Designing a minibinder against reactive intermediate/imine deaminase

An isoleucine on a loop of reactive intermediate/imine deaminase offers a branched, greasy side chain to an approaching binder. Nearby on this target are a tyrosine, a strand, and a helix bearing a phenylalanine and acidic residues. The binder is a 64-residue miniprotein. All structures here, and all gains, losses and ties, are estimates from computation rather than measurements.

Target sequence: MHREAFATTAAPAAIGPYSQAIVASGTMVFLSGSIPLTPEGELVMDSIEAQTEQVCQNIKALLGAMGLGMENIVKTTIFLSSMDHFGTVNEVYGRHMASPPPARSTVAVAGLPKGVDVEIECIAVRP

Starting binder sequence: RKTIKEKVQELIDKGYAKLYPQADPTEYAVKLDSPEMEEPEYYMAEIEKDENGNYKVLQAIPVQ

A model of the two together, with the target as the first chain:
């Protein structure tokens, strides 16, 4: 397994918990998008912070069941109900992601499952 | 024409920015929303405060 952040001044610098690019090799693991739903099936709707925390915990738990950790993530996509959530989501997300952080895209979408405000999809690699 | 850094700095100075602190004390998520804009714009920025408490934008890019 190889996982390496790549950076260059020939492209806009990364500001925040993401890398301009991640170079990786190994067995690819594609995670379905995670929403703020507990393993018991309850929605976490208290706040954007709580939604993001639950999503990150769900991702961590799924990876852990495969013998992997957050350090195995190479790419994420963050789906938001509104870009107004970005600052809060970014702060919580940044606490959970490994260093160097994954490559990332963030977009707002017309709607998310169950009317949630945050969904995160990950790609990881393993030996 | 204005760079992203100059635009973000100008709108912070005019009071049209909302700043979201991040774990790194020099990093902010920034929402720009002024009367002349058709819709809000969202950036990540490296920002430091000067001795007078004014924000100085060191670098800014669209969110990723």
């Amino acid at each position: 397994m190889h996982r390496e952040a790549f950076a260059t001044t020939a492209a806009p610098a990364a500001i925040g918990p993401y890398s301009q690019a991640i170079v990786a090799s190994g067995t690819m693991v594609f995670l379905s998008g995670s929403i703020p739903l507990t393993p018991e099936g309850e929605l976490v709707m208290d706040s954007i912070e709580a939604q993001t925390e639950q999503v990150c915990q769900n991702i961590k738990a799924l990876l852990g069941a495969m013998g992997l950790g957050m350090e195995n993530i190479v790419k994420t996509t963050i789906f938001l109900s509104s870009m107004d959530h970005f600052g809060t989501v970014n702060e919580v997300y940044g606490r959970h992601m490994a260093s160097p952080p994954p490559a990332r895209s963030t977009v707002a979408v017309a709607g998310l499952p169950k009317g949630v405000d945050v969904e995160i999809e990950c790609i990881a690699v393993r030996p | 024409r204005k760079t992203i850094k100059e635009k973000v700095q100008e709108l912070i100075d005019k009071g049209y920015a909302k700043l979201y602190p991040q774990a790194d004390p020099t990093e902010y998520a920034v929402k720009l929303d002024s009367p002349e804009m058709e819709e809000p714009e969202y950036y990540m920025a490296e920002i430091e405060k000067d001795e007078n408490g004014n924000y100085k934008v060191l670098q800014a890019i669209p969110v990723q």

At the start, binder Glu27, Met44, Glu46, Gln59 and Ile61 surround target Ile15. Binder Tyr20, Gln22, Ala29, Lys31, Tyr42 and Val63 face the target helix, while the terminal Gln64 meets target Tyr18, Arg104 and Thr106. Each design edits the binder and is compared with the running best, initially the starting sequence.

1. What does p.Tyr20His + p.Gln64Ser do? Result: Predicted binding is about the same, and the starting sequence stays. His20, on the first strand, keeps tyrosine's contact with target Gly87 and adds Thr88. Ser64 still touches target Tyr18 and hydrogen-bonds to Arg104 and Thr106. Those bonds use the binder's backbone, which may explain why a shorter side chain serves.

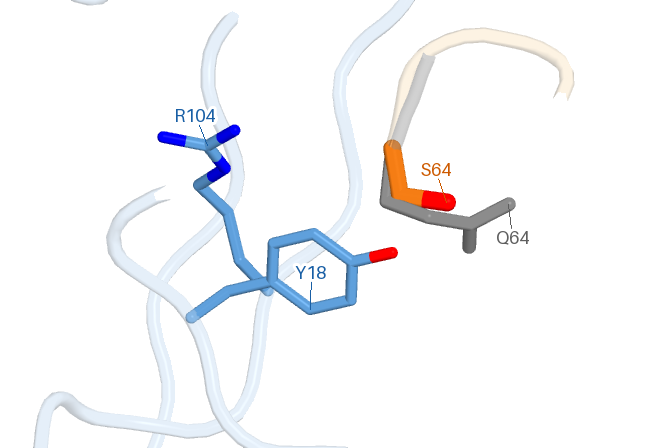
Binder p.Gln64Ser beside target Tyr18 and Arg104, with the old side chain gray, the new one orange and target residues blue. The close-ups each come from a single predicted structure, whose polar contacts are dashed; only those that persist from model to model count as bonds in the text.

2. How does p.Glu39Arg + p.Glu46Ile fare? Result: It is predicted to bind more tightly and becomes the running best. Loop position 39 has no lasting target contact with either side chain. On the third strand, Ile46 lies against target Ile15, as glutamate did. A hydrocarbon seems a natural partner there, but the pair also removes negative charge, and neither edit can be credited alone.

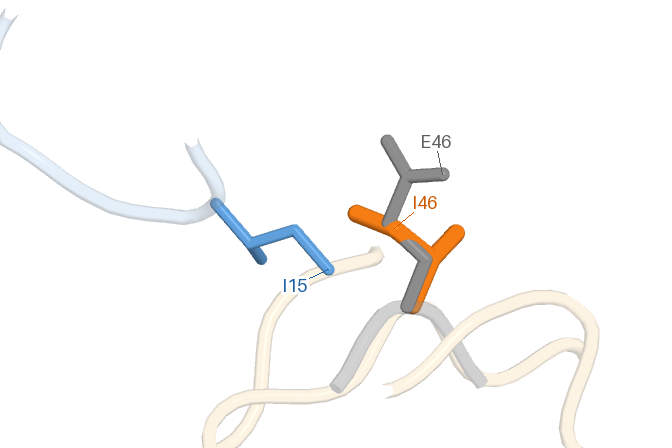
Binder p.Glu46Ile beside target Ile15.

3. What follows from p.Ala29Arg + p.Tyr42Asn? Result: The calculation strongly disfavors it, and it is dropped. Ala29, on the second strand, rests against target Phe86 in the running best, while Tyr42 touches target Met83 and hydrogen-bonds to Asp84. The variant has no reliable placement, so its contacts are unknown. Arginine may be too large for alanine's space.

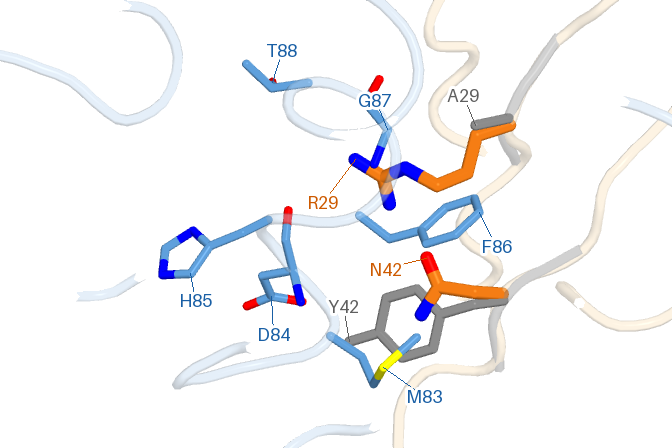
Binder p.Ala29Arg + p.Tyr42Asn, laid onto the earlier design's pose, near target Met83, Asp84 and Phe86.

4. What is the effect of p.Gln59Phe + p.Gln64Glu? Result: Much weaker binding is predicted, so neither edit is kept. Phe59, on the fourth strand, retains target Ile15 and reaches Ala13. Glu64 forms a salt bridge with target Arg104 and a hydrogen bond to Thr106, but glutamine's backbone bonds to both disappear. The new charge pair may be a poor exchange for them, though the phenylalanine could also be responsible.

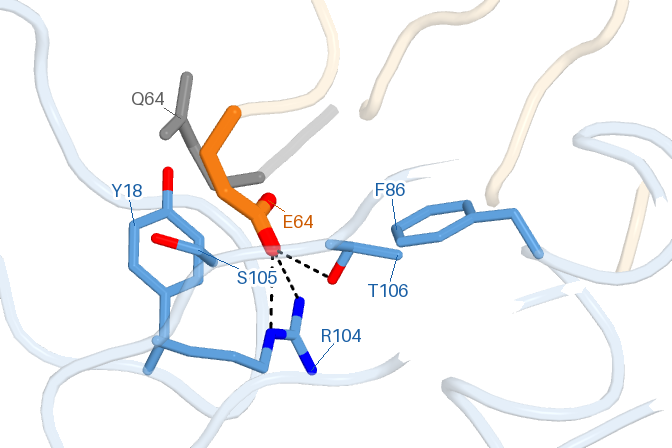
Binder p.Gln64Glu with target Tyr18, Arg104 and Thr106.

5. Where does p.Tyr20Ile + p.Gln22Tyr lead? Result: It is computed to be unfavorable and is set aside. Ile20 preserves the contact with target Gly87. In the loop, Gln22 had hydrogen-bonded to target Asn90 and the backbone of Gly87 and Glu91. Tyr22 instead lies against target Gly16, Pro17, Glu91 and Gly94, suggesting that broader contact may not replace well-placed hydrogen bonds.

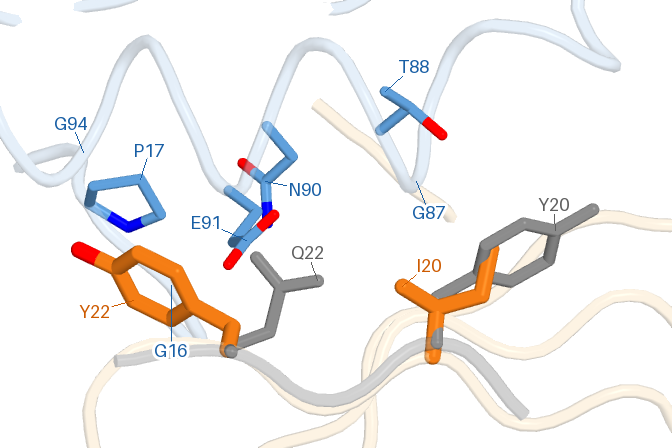
Binder p.Tyr20Ile + p.Gln22Tyr among target Gly16, Pro17, Gly87, Asn90 and Glu91.

6. What happens with p.Tyr20Gln + p.Gln64Val? Result: The calculation favors this design, making it the running best. Gln20 stays against target Gly87, and its amide adds a hydrogen bond to Thr88. Val64 keeps the contact with target Tyr18 and backbone bonds to Arg104 and Thr106. Binder Val63 gains target Met83, while binder Gln22 loses some contact, notably with target Glu91. The new hydrogen bond is a plausible contributor, but it is not isolated.

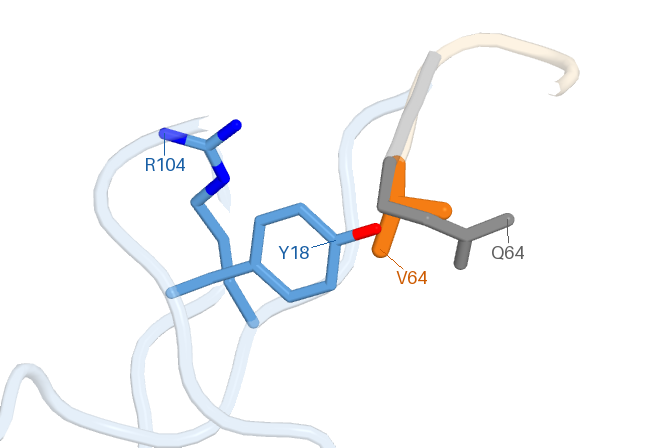
Binder p.Gln64Val beside target Tyr18 and Arg104.

7. How does p.Gln20Pro + p.Gln22Tyr compare? Result: It is predicted to impair binding severely and is discarded. Neither position holds a consistent target contact, so the hydrogen bonds to target Gly87, Thr88 and Asn90 are gone. Proline lacks a backbone NH and often disrupts strands, so it may unsettle this segment.

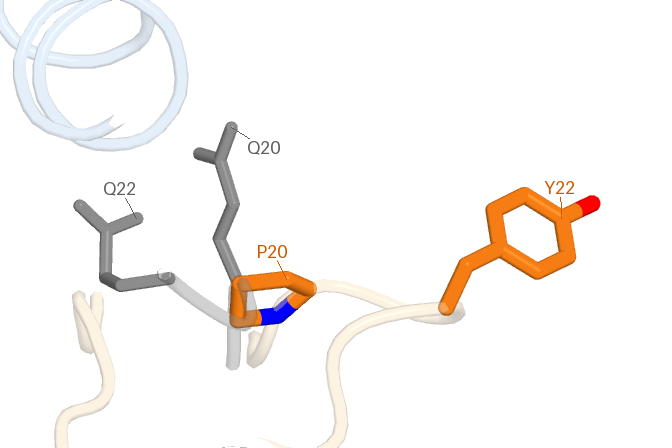
Binder p.Gln20Pro + p.Gln22Tyr, with the old binder laid onto the new pose and no target residue close enough to draw.

8. What comes of p.Pro21Gln + p.Ile61Val? Result: This pair is predicted to improve binding and is carried forward as the running best. Position 21 only grazes target Glu91 before and after, and Val61 meets target Ile15 as isoleucine did. The contacts do not explain the gain. Removing proline might help the first strand, or valine might fit more comfortably on the fourth.

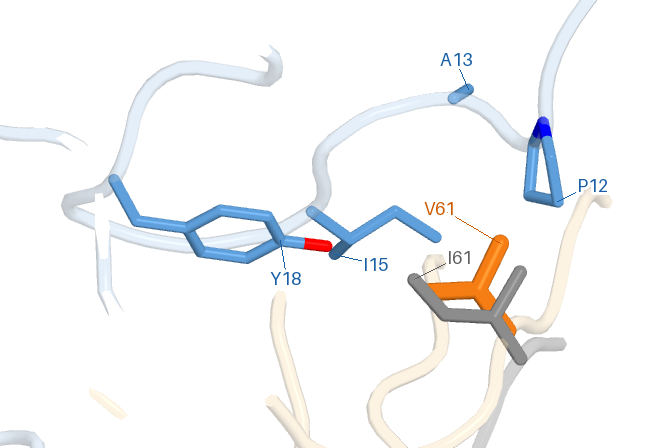
Binder p.Ile61Val near target Pro12, Ala13, Ile15 and Tyr18.

9. What does p.Met44Asp + p.Val61Asn change? Result: The design is computed to be highly unfavorable and is not kept. Asp44, on the third strand, still lies against target Ile15 and Phe86, but puts a charge where methionine offered a nonpolar chain. Asn61 stays by target Ile15 and bonds to the backbone of Ala13, while binder Glu27 loses target Ile15. Burying polar groups against this greasy patch probably costs more than the new bond returns.

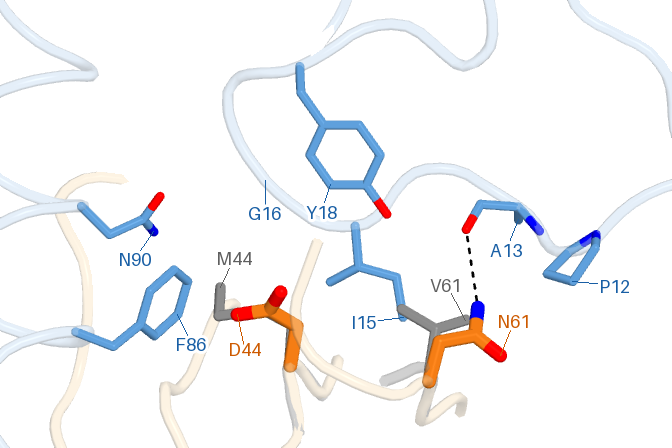
Binder p.Met44Asp + p.Val61Asn around target Ala13, Ile15 and Phe86.

10. How is p.Tyr42Lys + p.Val63Ile judged? Result: It is predicted to bind far more weakly, and the running best stands. Lys42 keeps target Met83 and replaces tyrosine's hydrogen bond to Asp84 with a salt bridge. Ile63 touches target Met83 and Phe86, as valine did. These contacts leave the loss unexplained, although lysine might compete with binder Lys31, which already pairs with target Asp84.

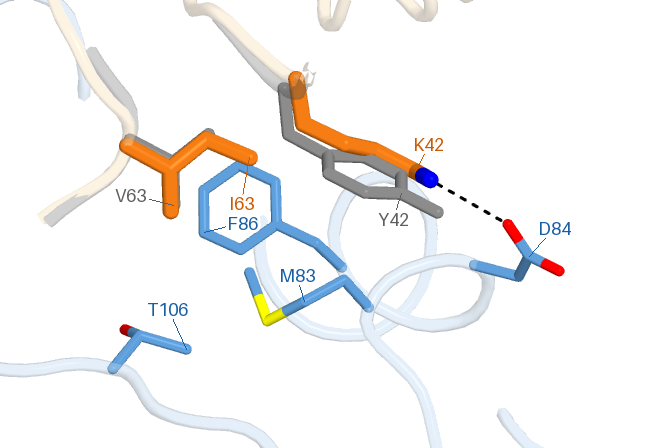
Binder p.Tyr42Lys + p.Val63Ile with target Met83, Asp84 and Phe86.

11. And p.Lys31Tyr + p.Tyr42Val? Result: The calculation is essentially neutral, so the edits are not adopted. Tyr31, on the second strand, trades the salt bridge with target Asp84 for hydrogen bonds to the backbone of Asp84 and Gly87. Val42 retains target Met83 but loses the bond to Asp84. Binder Ala23 gains a backbone bond to target Glu91, and binder Val63 loses target Met83. The gains and losses may balance.

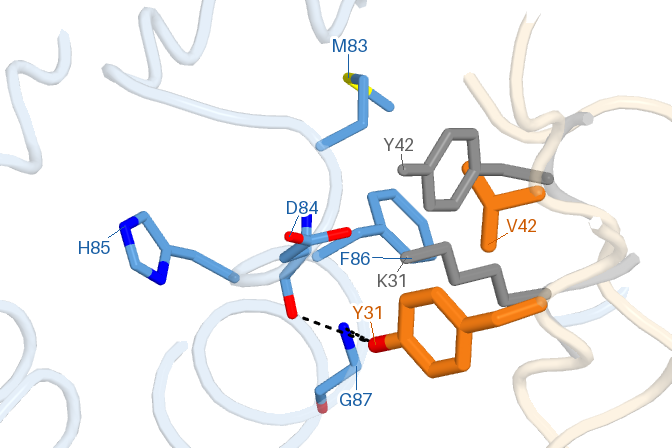
Binder p.Lys31Tyr + p.Tyr42Val near target Met83, Asp84 and Gly87.

12. What does the calculation make of p.Gln22Glu + p.Glu27Asp? Result: It disfavors the pair, which is dropped. Glu22 still bonds to target Asn90, but its bond to the target backbone moves from Gly87 to Glu91, bringing two acidic residues together. Asp27, one carbon shorter than glutamate, only skims target Ile15 and Gly16. Either repulsion or lost reach could account for the decline.

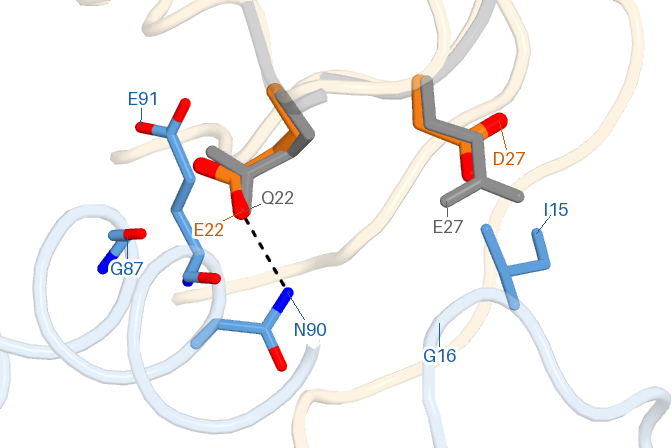
Binder p.Gln22Glu + p.Glu27Asp with target Ile15, Gly87, Asn90 and Glu91.

13. How does p.Gln20Arg + p.Ala29Glu turn out? Result: A large loss of binding is predicted, and the running best remains. Arg20 keeps the bond to target Thr88 and adds a salt bridge with Glu91. Glu29 sits against target Phe86 and bonds to the backbone of Gly87. Meanwhile, binder Gln22 loses its bond to target Gly87, and binder Val63 loses target Met83. The larger side chains may displace their neighbors.

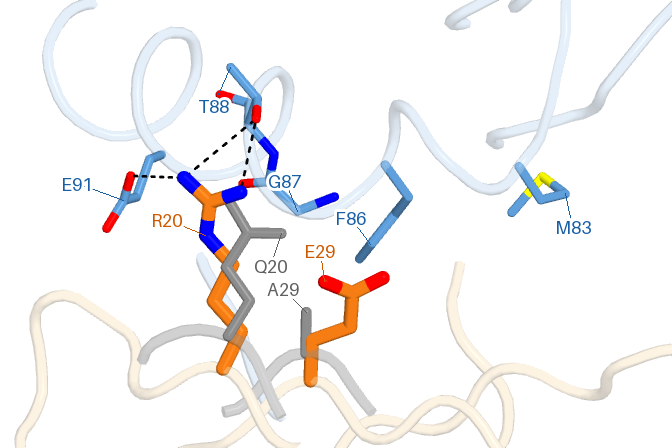
Binder p.Gln20Arg + p.Ala29Glu among target Phe86, Gly87, Thr88 and Glu91.

14. What about p.Gln22Tyr + p.Val61His? Result: It is strongly disfavored by the calculation and goes no further. Tyr22 bonds to target Asn90 and spreads over Gly16, Pro17 and Glu91, but lacks the bond to Gly87. His61 keeps target Ile15, reaches Pro12, and bonds to Tyr18 and the backbone of Ala13. Despite the added contacts, one or both rings may fit poorly.

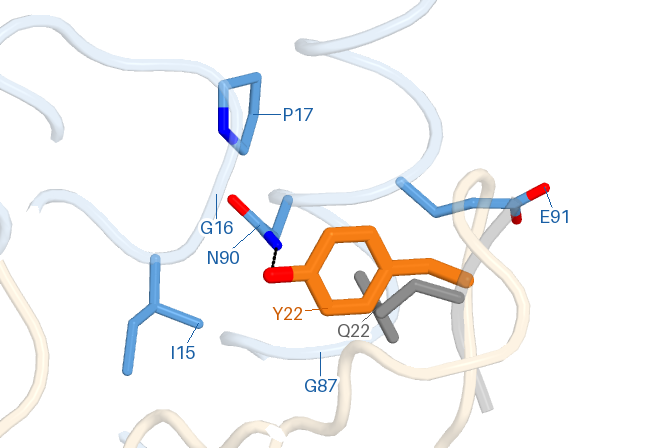
Binder p.Gln22Tyr near target Gly16, Pro17, Asn90 and Glu91.

15. What is the outcome of p.Gln22Asn + p.Ala29Lys? Result: Binding is predicted to be much weaker, so both edits are discarded. The shorter Asn22 loses glutamine's hydrogen bonds and only brushes target Asn90. Lys29 lies against target Phe86 and Gly87, and binder Gln20 loses its bond to target Thr88. As with arginine and glutamate, a long charged chain at 29 may crowd the helix.

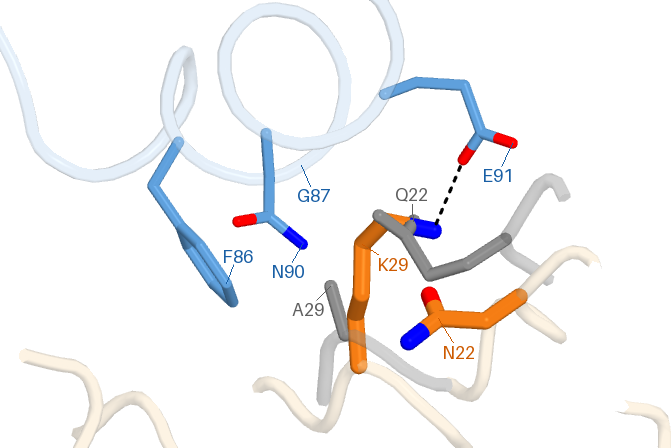
Binder p.Gln22Asn + p.Ala29Lys beside target Phe86, Gly87 and Asn90.

16. How does p.Gln22Met + p.Val64Leu perform? Result: It is predicted to impair binding and is not retained. Met22 touches target Gly87 and Glu91 but cannot supply the amide's hydrogen bonds. Leu64 keeps target Tyr18 and the backbone bond to Arg104, losing the one to Thr106. Binder Ala23 gains a backbone bond to target Glu91, apparently too little to compensate.

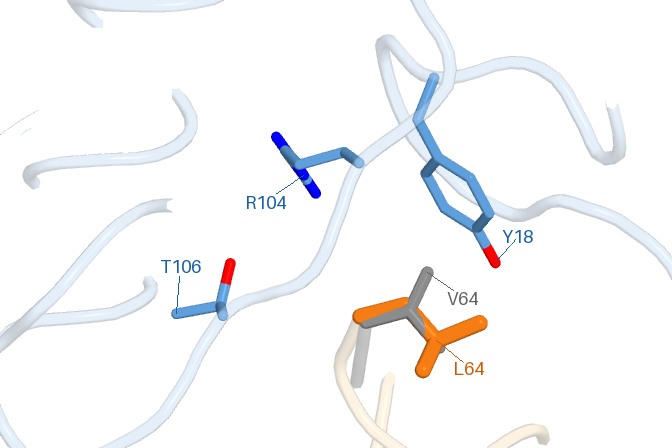
Binder p.Val64Leu with target Tyr18, Arg104 and Thr106.

17. What happens under p.Ile46Glu + p.Val64Gln, which restores two starting residues? Result: Predicted binding hardly changes, and the running best is kept. Glu46 makes only glancing contact with target Ile15, while Gln64 preserves valine's contacts with target Tyr18, Arg104 and Thr106. Unless the edits offset each other, the earlier gains may owe more to binder Arg39 and Gln20.

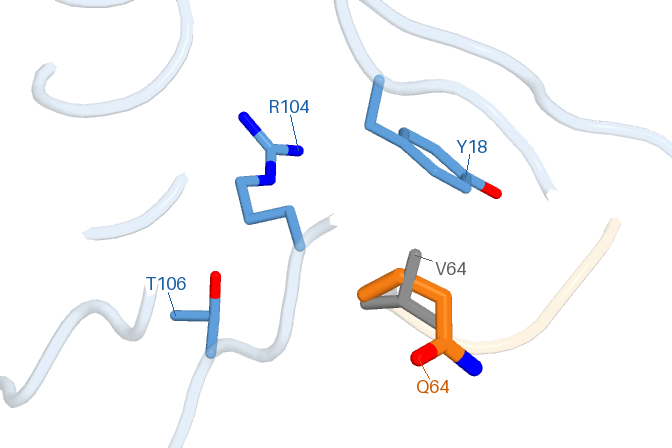
Binder p.Val64Gln with target Tyr18, Arg104 and Thr106.

18. What does p.Gln21Lys + p.Ala60Glu bring? Result: It is computed to be very unfavorable and is rejected. Before and after, position 21 scarcely meets target Glu91, and position 60 scarcely meets target Ile15. The contacts offer no explanation. Both edits add charge to strands, so an effect on the binder's own fold is possible.

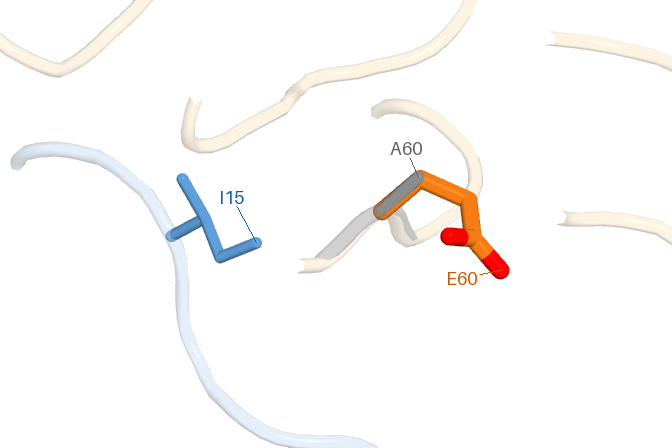
Binder p.Ala60Glu near target Ile15.

The overall best is design 8, carrying p.Tyr20Gln + p.Pro21Gln + p.Glu39Arg + p.Glu46Ile + p.Ile61Val + p.Gln64Val. It is predicted to bind far more tightly than the start, with a confidently modelled interface.

Final binder sequence: RKTIKEKVQELIDKGYAKLQQQADPTEYAVKLDSPEMERPEYYMAIIEKDENGNYKVLQAVPVV

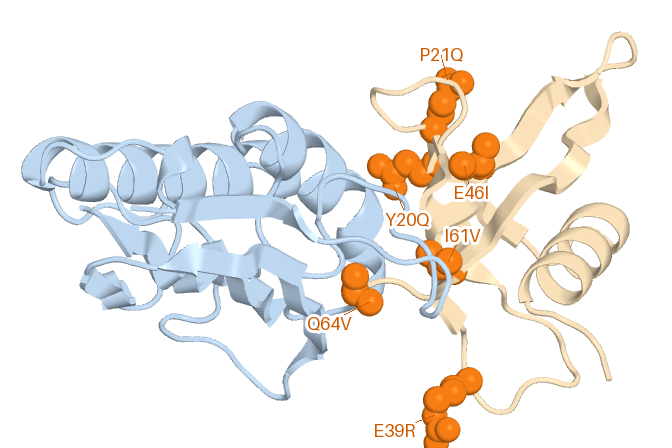
The whole final complex, with the target pale blue, the binder pale orange and side chains that differ from the start as orange spheres.

What does this target want? Since every design pairs two edits, preferences at single positions are inferences. Around target Ile15 and Phe86, the predictions favor nonpolar side chains of modest size: binder Ala29, Met44, Val61 and Val63. Binder Glu27 and Gln59 also lie against target Ile15, and position 46 appears to accept isoleucine or glutamate.

Along the target helix, the predictions favor neutral amides with enough reach: binder Gln20 for target Thr88, and binder Gln22 for target Asn90 and the backbone of Gly87. Target Met83 and Asp84 are served about equally by binder Lys31 with Tyr42, or Tyr31 with Val42. At binder position 64, the backbone bonds to target Arg104 and Thr106 seem to matter more than the side chain, with glutamine, serine and valine all preserving them.

The predictions argue against replacing binder Gln22, putting long charged chains at 29, placing polar groups at 44 and 61, or introducing proline at 20. Added salt bridges deserve caution too, as every design that gains one is predicted to bind much more weakly.